# Swapping side chains on a minibinder for a Haloarcula HMA domain

The target was an HMA domain-containing protein from Haloarcula, possibly just one domain of it.

Target sequence: MSSEITVEGVTTAEVSELKRAVRGNTGVDIVEANAETVELVGEQEGLRELDRTLWVRELAANQYGQPSLASVDRSVRTQLRKAV

Starting minibinder: SIEPLLPPLLELVKNPSSKYEGVEEAIEYALKFILKYAEENGGFDEEEKKYLREIISILKGKPKYSDLLKEIEKFVNQ

Co-folded model of the target and the binder:
């Protein structure tokens, strides 16, 4: 079963960082809706893998002074918690 | 401290899909910050070393992390 999550208020740079985290994850696809909104569609296992990936990246980015990088990871994880 | 990062990192490296590019980049990113932490703070406490020994054991066979793991291991073994 596939789930869809939507993240609003994202910049082009943030979408690029998200794409990097999704790269190679065959259980998740990015379906960009417009310039400020990204949609992810994925199966439960793929979305759980992404959540674990973003958790680590968010914590590392926050801890060593890159809170803007962590921002999109937190936003996506907030929506992931609703779907998985 | 890096303790909040270590349990999530351990879970991520145990994941069978940890070979995907996005996952590998996140692991590498975390390892770089762990090394920077050790260099700035003069090493790790014993709880941090416990987690790191297990993480290193799991990742040891993957060439992508070899240089980073070697450097981190120096602090774990001091």
């Amino acid at each position: 079963m596939s789930s869809e999550i939507t993240v609003e208020g994202v910049t082009t740079a943030e979408v690029s960082e998200l794409k990097r985290a999704v790269r190679g994850n065959t259980g998740v696809d990015i379906v960009e809706a417009n310039a400020e909104t990204v949609e992810l569609v994925g199966e439960q296992e793929g979305l759980r893998e992404l959540d674990r990936t973003l958790w680590v990246r968010e914590l590392a980015a926050n801890q060593y002074g890159q809170p803007s990088l962590a921002s999109v990871d937190r936003s996506v994880r907030t929506q992931l918690r609703k779907a998985v | 401290s890096i303790e909040p990062l270590l349990p999530p990192l351990l879970e991520l490296v145990k994941n069978p899909s940890s070979k995907y590019e996005g996952v590998e980049e996140a692991i590498e990113y975390a390892l770089k910050f762990i090394l920077k932490y050790a260099e700035e703070n003069g090493g790790f406490d014993e709880e941090e070393k416990k987690y790191l020994r297990e993480i290193i054991s799991i990742l040891k066979g993957k060439p992508k992390y070899s240089d980073l793991l070697k450097e981190i291991e120096k602090f774990v073994n001091q």

Every structure and every effect on binding described here is a computational prediction, not a measurement.

Step 1. E11Y, E21Q and F33L went in together, and the variant ranked far lower than the starting design. Beforehand, the binder's Glu11 had only grazed the target's Trp55, Glu21 had rested against Arg23, and Phe33 in the second helix had covered the target's Ala60, Tyr64 and Gln66. The variant could not be placed on the target with confidence, so there were no new contacts to inspect. Two acidic groups and an aromatic ring had gone at once, and no single swap could be blamed. The starting design remained the incumbent.

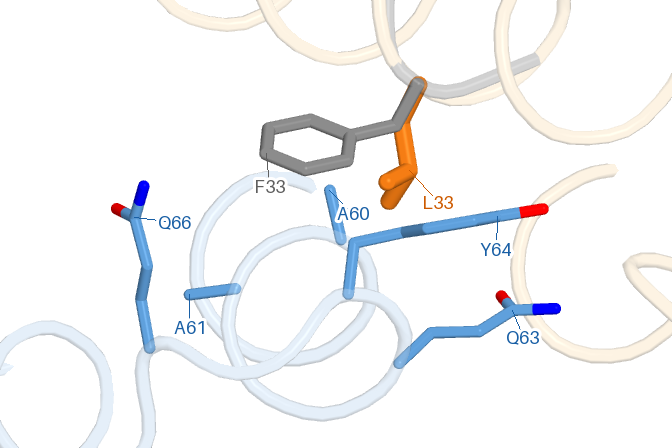
F33L laid onto the earlier pose near target Ala60, Gln63, Tyr64 and Gln66, with the old side chain gray, the new one orange and target residues blue. Dashes in these pictures mark polar contacts in a single prediction; the text follows the consensus of the predictions, so the two can differ.

Step 2. With Y29F alone, predicted affinity increased. The binder's Tyr29, in the second helix, had lain against the target's Arg57, Ala60, Ala61 and Leu69 and hydrogen-bonded to Gln66. Phenylalanine gave up that bond but kept the packing and extended it to Tyr64 and Gln66. Elsewhere, binder Val23 reached target Glu49 and Phe33 reached Gln63, while Ser1 lost its backbone hydrogen bond to Gln63 and Tyr37 left Tyr64. A hydroxyl is costly to strip of water, and this largely nonpolar patch probably suited the bare ring better. The variant became the incumbent.

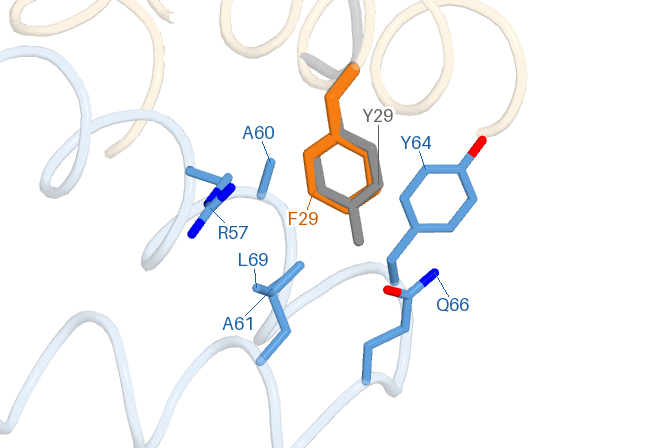
Y29F among target Arg57, Ala60, Ala61, Tyr64, Gln66 and Leu69.

Step 3. Y20S and K32R left computed binding about where it was. In the loop before the binder's second helix, Tyr20 had spread over the target's Gly24, Asn25 and Glu49. Serine still touched Gly24 and hydrogen-bonded to Glu49, while the binder's Ser17 lost its own bond to that glutamate. Arg32 hardly reached target Tyr64, where Lys32 had packed, but binder Glu21 gained a backbone hydrogen bond with Arg23. Gains and losses may have cancelled, and the large ring at position 20 looked dispensable. Neither swap was kept.

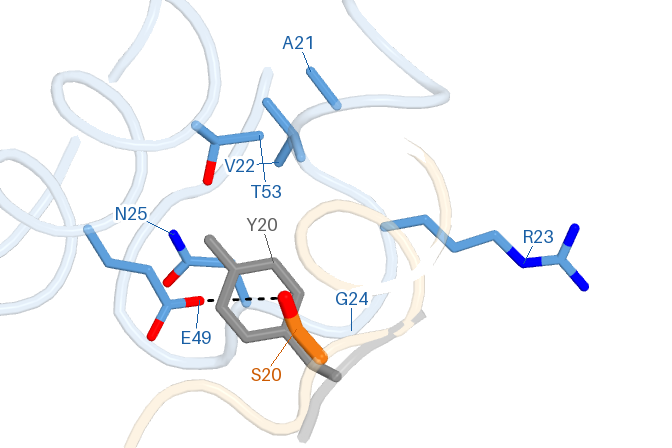
Y20S beside target Arg23, Gly24, Asn25 and Glu49.

Step 4. E11L sent computed binding sharply down. In the incumbent, Glu11 on the binder's first helix lay against the target's Arg52; with leucine there, no reliable pose emerged. An acidic side chain is a natural neighbor for arginine, so losing the charge may have mattered even though no salt bridge had been modelled. That reading also fit the tyrosine tried here in step 1. Glu11 stayed.

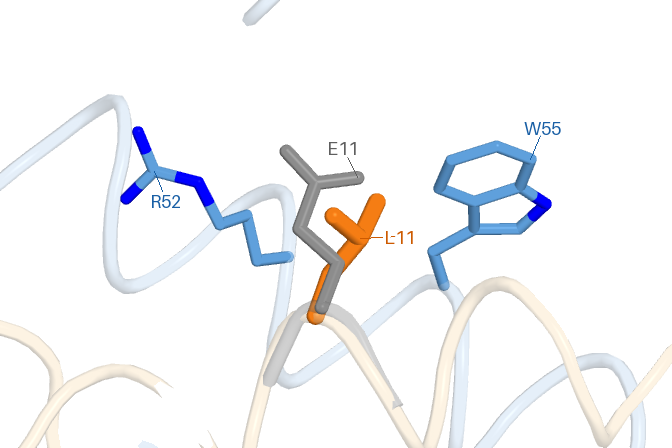
E11L laid onto the earlier pose, next to target Arg52 and Trp55.

Step 5. The combination of E11D, E21P and E25D came out ahead in the prediction. Asp11 kept the negative charge but only brushed the target's Arg52, which suggested that close packing was unnecessary there. At the start of the binder's second helix, Pro21 still leaned on target Arg23, without the salt bridge Glu21 had made in the incumbent. Asp25 now paired with Arg23, whereas Glu25 had been paired with Arg20. Binder Ser17 lost its hydrogen bond to Glu49. Proline often fits well in the first turn of a helix and may have steadied it, though the credit could not be divided. All three swaps were carried forward.

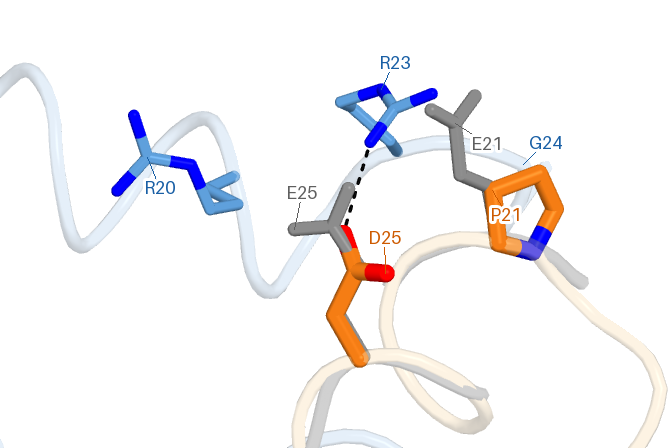
E21P and E25D with target Arg20, Arg23 and Gly24.

Step 6. L5M, a single swap in the first helix, ranked far worse. The binder's Leu5 had sat against the target's Val56, and the methionine version had no dependable placement. Both side chains are hydrophobic, so that property alone was evidently not enough. Leucine's compact, branched shape may have fitted better than a longer, more flexible chain, but the contacts did little to explain so large a drop. The incumbent stood.

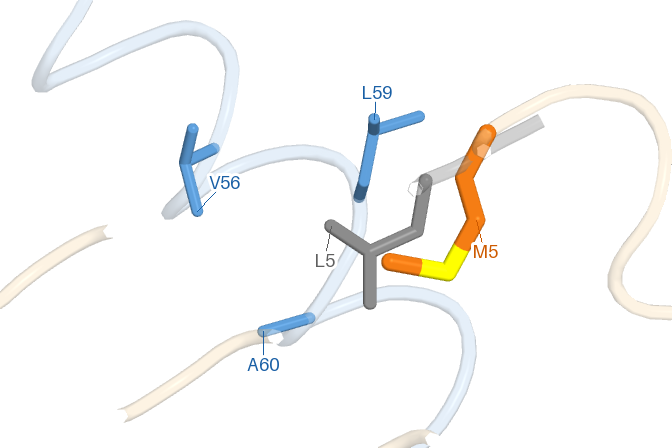
L5M near target Val56, Leu59 and Ala60.

Step 7. Predicted affinity decreased steeply with F29L and F33E. The binder's Phe29 had filled the patch bounded by target Arg57, Ala60, Ala61, Tyr64, Gln66 and Leu69, and Phe33 had rested on Gln63 and Tyr64. Without the two rings, the prediction settled on no convincing complex. Leucine offers less flat surface than phenylalanine, and glutamate would bring a charge to a site with no obvious partner for it. Either could have been responsible, and both were dropped.

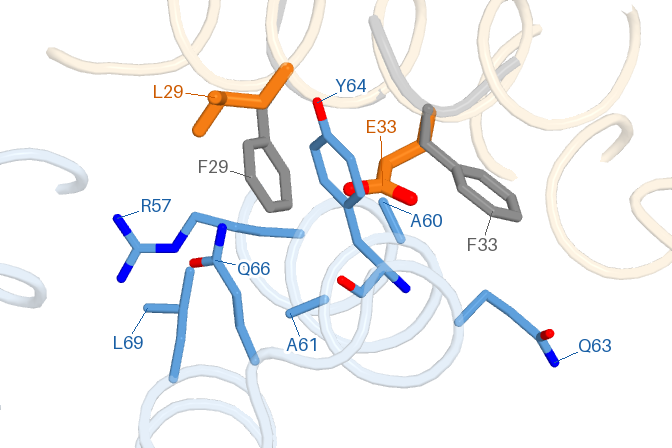
F29L and F33E laid onto the earlier pose, with target Arg57, Ala60, Ala61, Gln63, Tyr64 and Leu69.

Step 8. L12F fell far behind the incumbent in the prediction. Leu12, on the binder's first helix, had nestled against Arg52, Thr53 and Val56 on a target helix. The phenylalanine variant's position was too uncertain to read contacts from. Since this was the only swap, the loss belonged to it, perhaps because a rigid ring was too bulky for the space between the helices. Leu12 was retained.

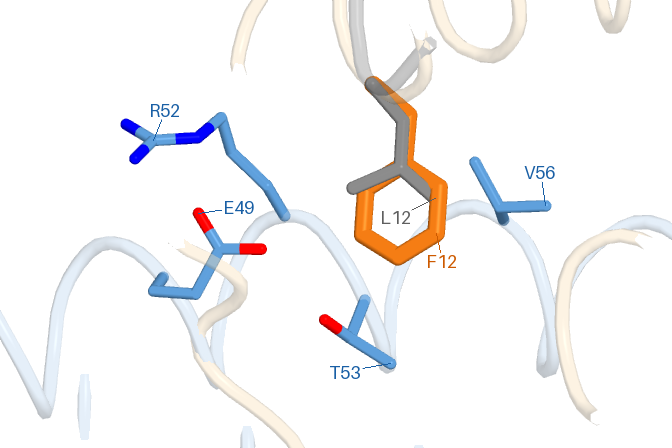
L12F laid onto the earlier pose, facing target Glu49, Arg52, Thr53 and Val56.

Step 9. Y20H, P21W and G22Q changed three consecutive binder residues, and the design ranked much lower. Tyr20 had touched the target's Gly24 and Asn25, Pro21 had leaned on Arg23, and Gly22 had made a backbone-to-backbone hydrogen bond with that same arginine. No trustworthy pose remained afterward. Glycine lets two backbones approach closely and proline restricts the chain's shape, so larger residues could have upset this junction, though none of the swaps was tested alone. The incumbent was unchanged.

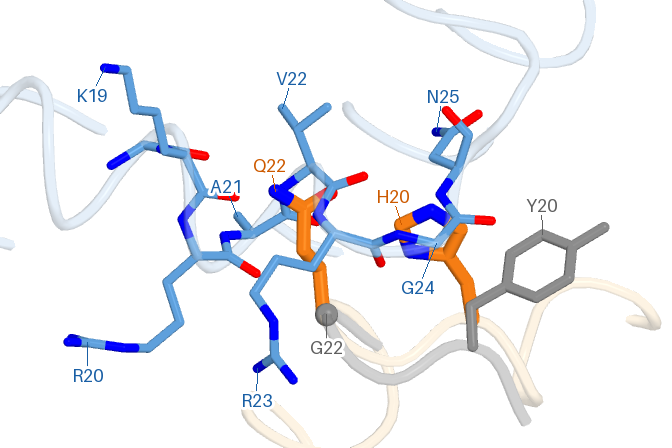
G22Q and Y20H laid onto the earlier pose, along the target stretch from Leu18 to Asn25.

Step 10. After L12T and S17N, computed binding went down by a wide margin. The binder's Leu12 had been packed on target Arg52, Thr53 and Val56, and Ser17 in the following loop had lain against Glu49. Their replacements yielded no credible docking arrangement. Threonine is smaller and more polar than leucine, so together with step 8 this hinted at a site needing a medium-sized hydrophobic group. Asn17 may also have contributed. Both swaps were discarded.

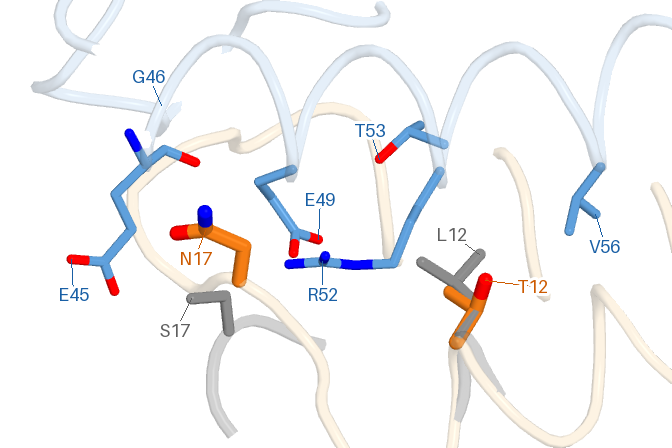
L12T and S17N laid onto the earlier pose, near target Glu49, Arg52, Thr53 and Val56.

Step 11. F33V ranked about level with the incumbent. Valine kept the binder's contacts with target Gln63 and Tyr64 and added Ala60. Around it, binder Ile2 picked up Gln63, while Leu9 came away from Val56, Val23 from Glu49 and Phe29 from Gln66. This single swap showed that the prediction did not require an aromatic ring at position 33, and that a smaller nonpolar group could serve. With no clear gain, it was not adopted.

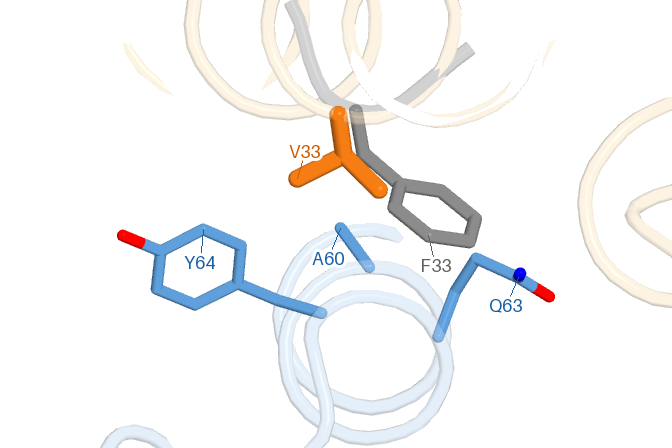
F33V against target Ala60, Gln63 and Tyr64.

Step 12. Pairing V23K with F29M made predicted affinity decrease substantially. The binder's Lys23 kept valine's packing on target Glu49 and added a salt bridge to it. Hydrogen bonds also appeared from binder Ser17 to Glu49 and from Tyr20 to Asn25 and Thr53. Met29, however, reached only Arg57, Ala60, Ala61 and Leu69, losing Tyr64 and Gln66. The new polar contacts may not have repaid the missing ring, in line with step 7, or lysine may itself have been awkward to bury. The incumbent kept Val23 and Phe29.

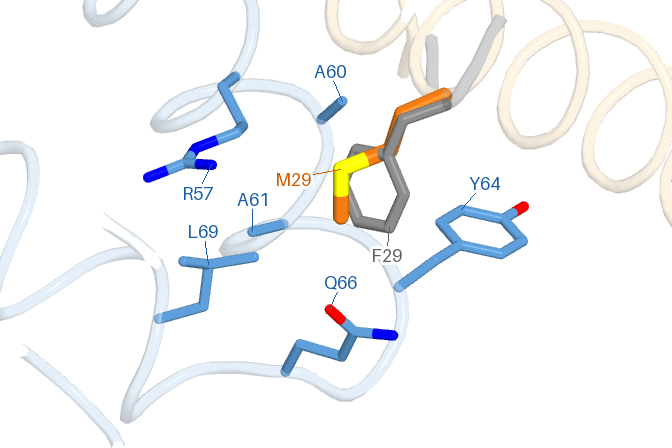
F29M among target Arg57, Ala60, Ala61, Tyr64, Gln66 and Leu69.

Step 13. Y20D and F33A together ranked higher. The binder's Asp20 held on to target Gly24, lost Asn25 and sat close to the like-charged Glu49, which would normally be unfavorable. Ala33 touched Ala60 as well as the Gln63 and Tyr64 that phenylalanine had contacted. Binder Ile2 and Tyr37 both gained Gln63, while Leu9 left Val56. A small side chain at 33 may have let the helices settle closer, although valine's similar contacts had brought no gain. The contacts did not reveal which swap helped, and the new incumbent carried both.

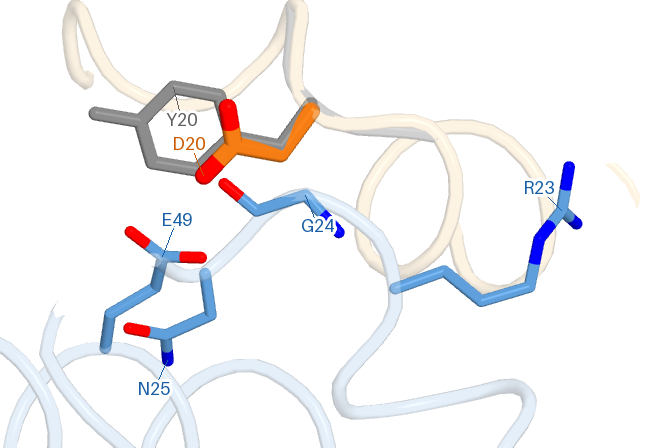
Y20D beside target Arg23, Gly24, Asn25 and Glu49.

Step 14. L5Y with A33N came out far behind in the prediction. By now the binder's Leu5 lay across target Val56, Leu59 and Ala60, with Ala33 against Ala60, Gln63 and Tyr64. The variant's binding mode could not be pinned down. Both swaps added bulk and polar groups around the target's Ala60, which may have spoiled a snug nonpolar fit. Step 6 had already shown position 5 to be sensitive. Neither was kept.

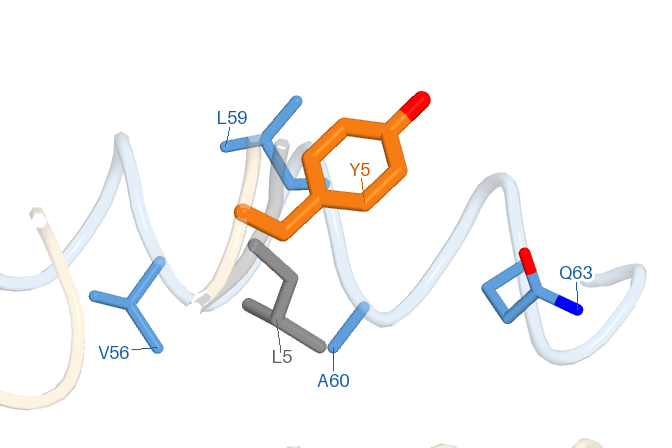
L5Y laid onto the earlier pose, near target Val56, Leu59, Ala60 and Gln63.

Step 15. A30Y and K36F lowered computed binding dramatically. In the second helix, the binder's Ala30 had just skimmed target Val56 and Ala60, and Lys36 had rested on Tyr64. With two aromatic rings in their place, the modelled complex became unreliable. A light contact need not mean spare room: tyrosine at 30 could have crowded the target or the binder's own core. The part played by Phe36 was unresolved, and the incumbent stayed.

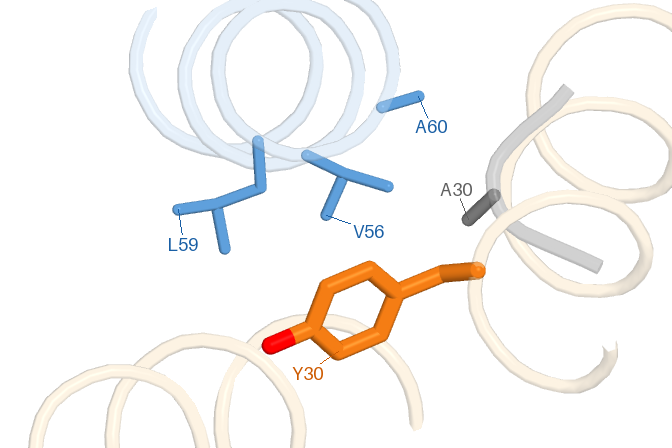
A30Y next to target Val56, Leu59 and Ala60.

Step 16. With G22A, D25G and A33S, the design ranked far lower. The binder's Ala22 packed on target Ala21 and Gly24, and its backbone hydrogen bond went to Gly24, where glycine's had gone to Arg23. Gly25 made no lasting contact, giving up aspartate's salt bridges with Arg20 and Arg23. Ser33 hydrogen-bonded to the backbone of Ala60 and still packed on Ala60 and Tyr64, but left Gln63. Binder Pro21 moved from Arg23 to Gly24, Asp20 lost Gly24, and Leu5 lost Val56. The shifted backbone pairing and lost charge pairs were plausible causes, and glycine may also have weakened the helix. The swaps were rejected.

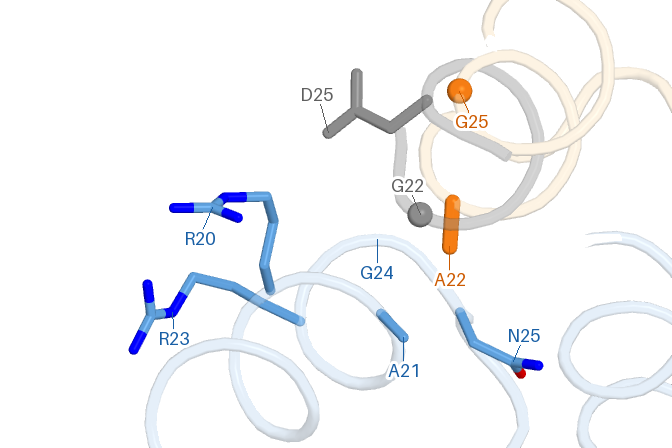
G22A and D25G with target Arg20, Ala21, Arg23, Gly24 and Asn25.

The best design overall was the one from step 13, carrying E11D, Y20D, E21P, E25D, Y29F and F33A. It ranked far above the start, and its interface was predicted with confidence.

Final minibinder: SIEPLLPPLLDLVKNPSSKDPGVEDAIEFALKAILKYAEENGGFDEEEKKYLREIISILKGKPKYSDLLKEIEKFVNQ

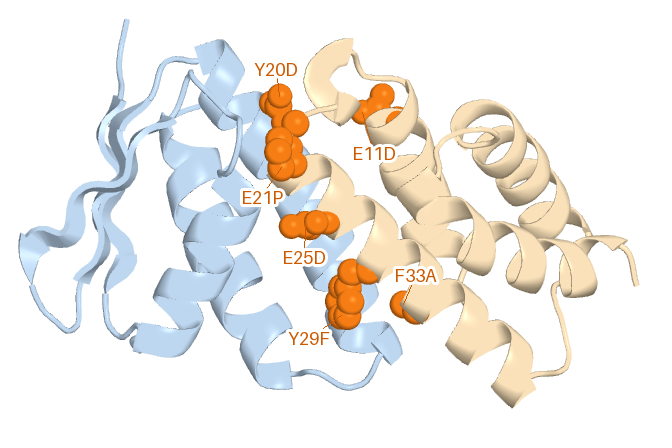
The whole final complex, with the target pale blue, the binder pale orange and side chains that differ from the start shown as orange spheres.

For this target, the predictions favored nonpolar side chains of the right shape along the helix running from Glu49 to Tyr64. Binder Leu5 and Leu12 flanked the target's Val56, with Pro8 on Trp55 and Leu59, and even hydrophobic substitutes for either leucine ranked far worse. Position 29 did best as phenylalanine, spanning the patch from Arg57 to Leu69. Position 33 needed no ring: alanine featured in the best design and valine was tolerated, whereas polar residues appeared there only in losing combinations.

Beside the target's Arg23 loop, the favored arrangement was binder Pro21, Gly22 for backbone pairing, and an acidic residue at 25 facing Arg20 and Arg23. Ser17 and Val23 met the target's Glu49, position 20 accepted small polar residues, and position 11 fared best when acidic. The predictions argued against stripping the acid from position 11 and, less cleanly because those swaps came in groups, against adding bulk at 22 or 30 or giving up the ring at 29, even when new polar contacts appeared elsewhere.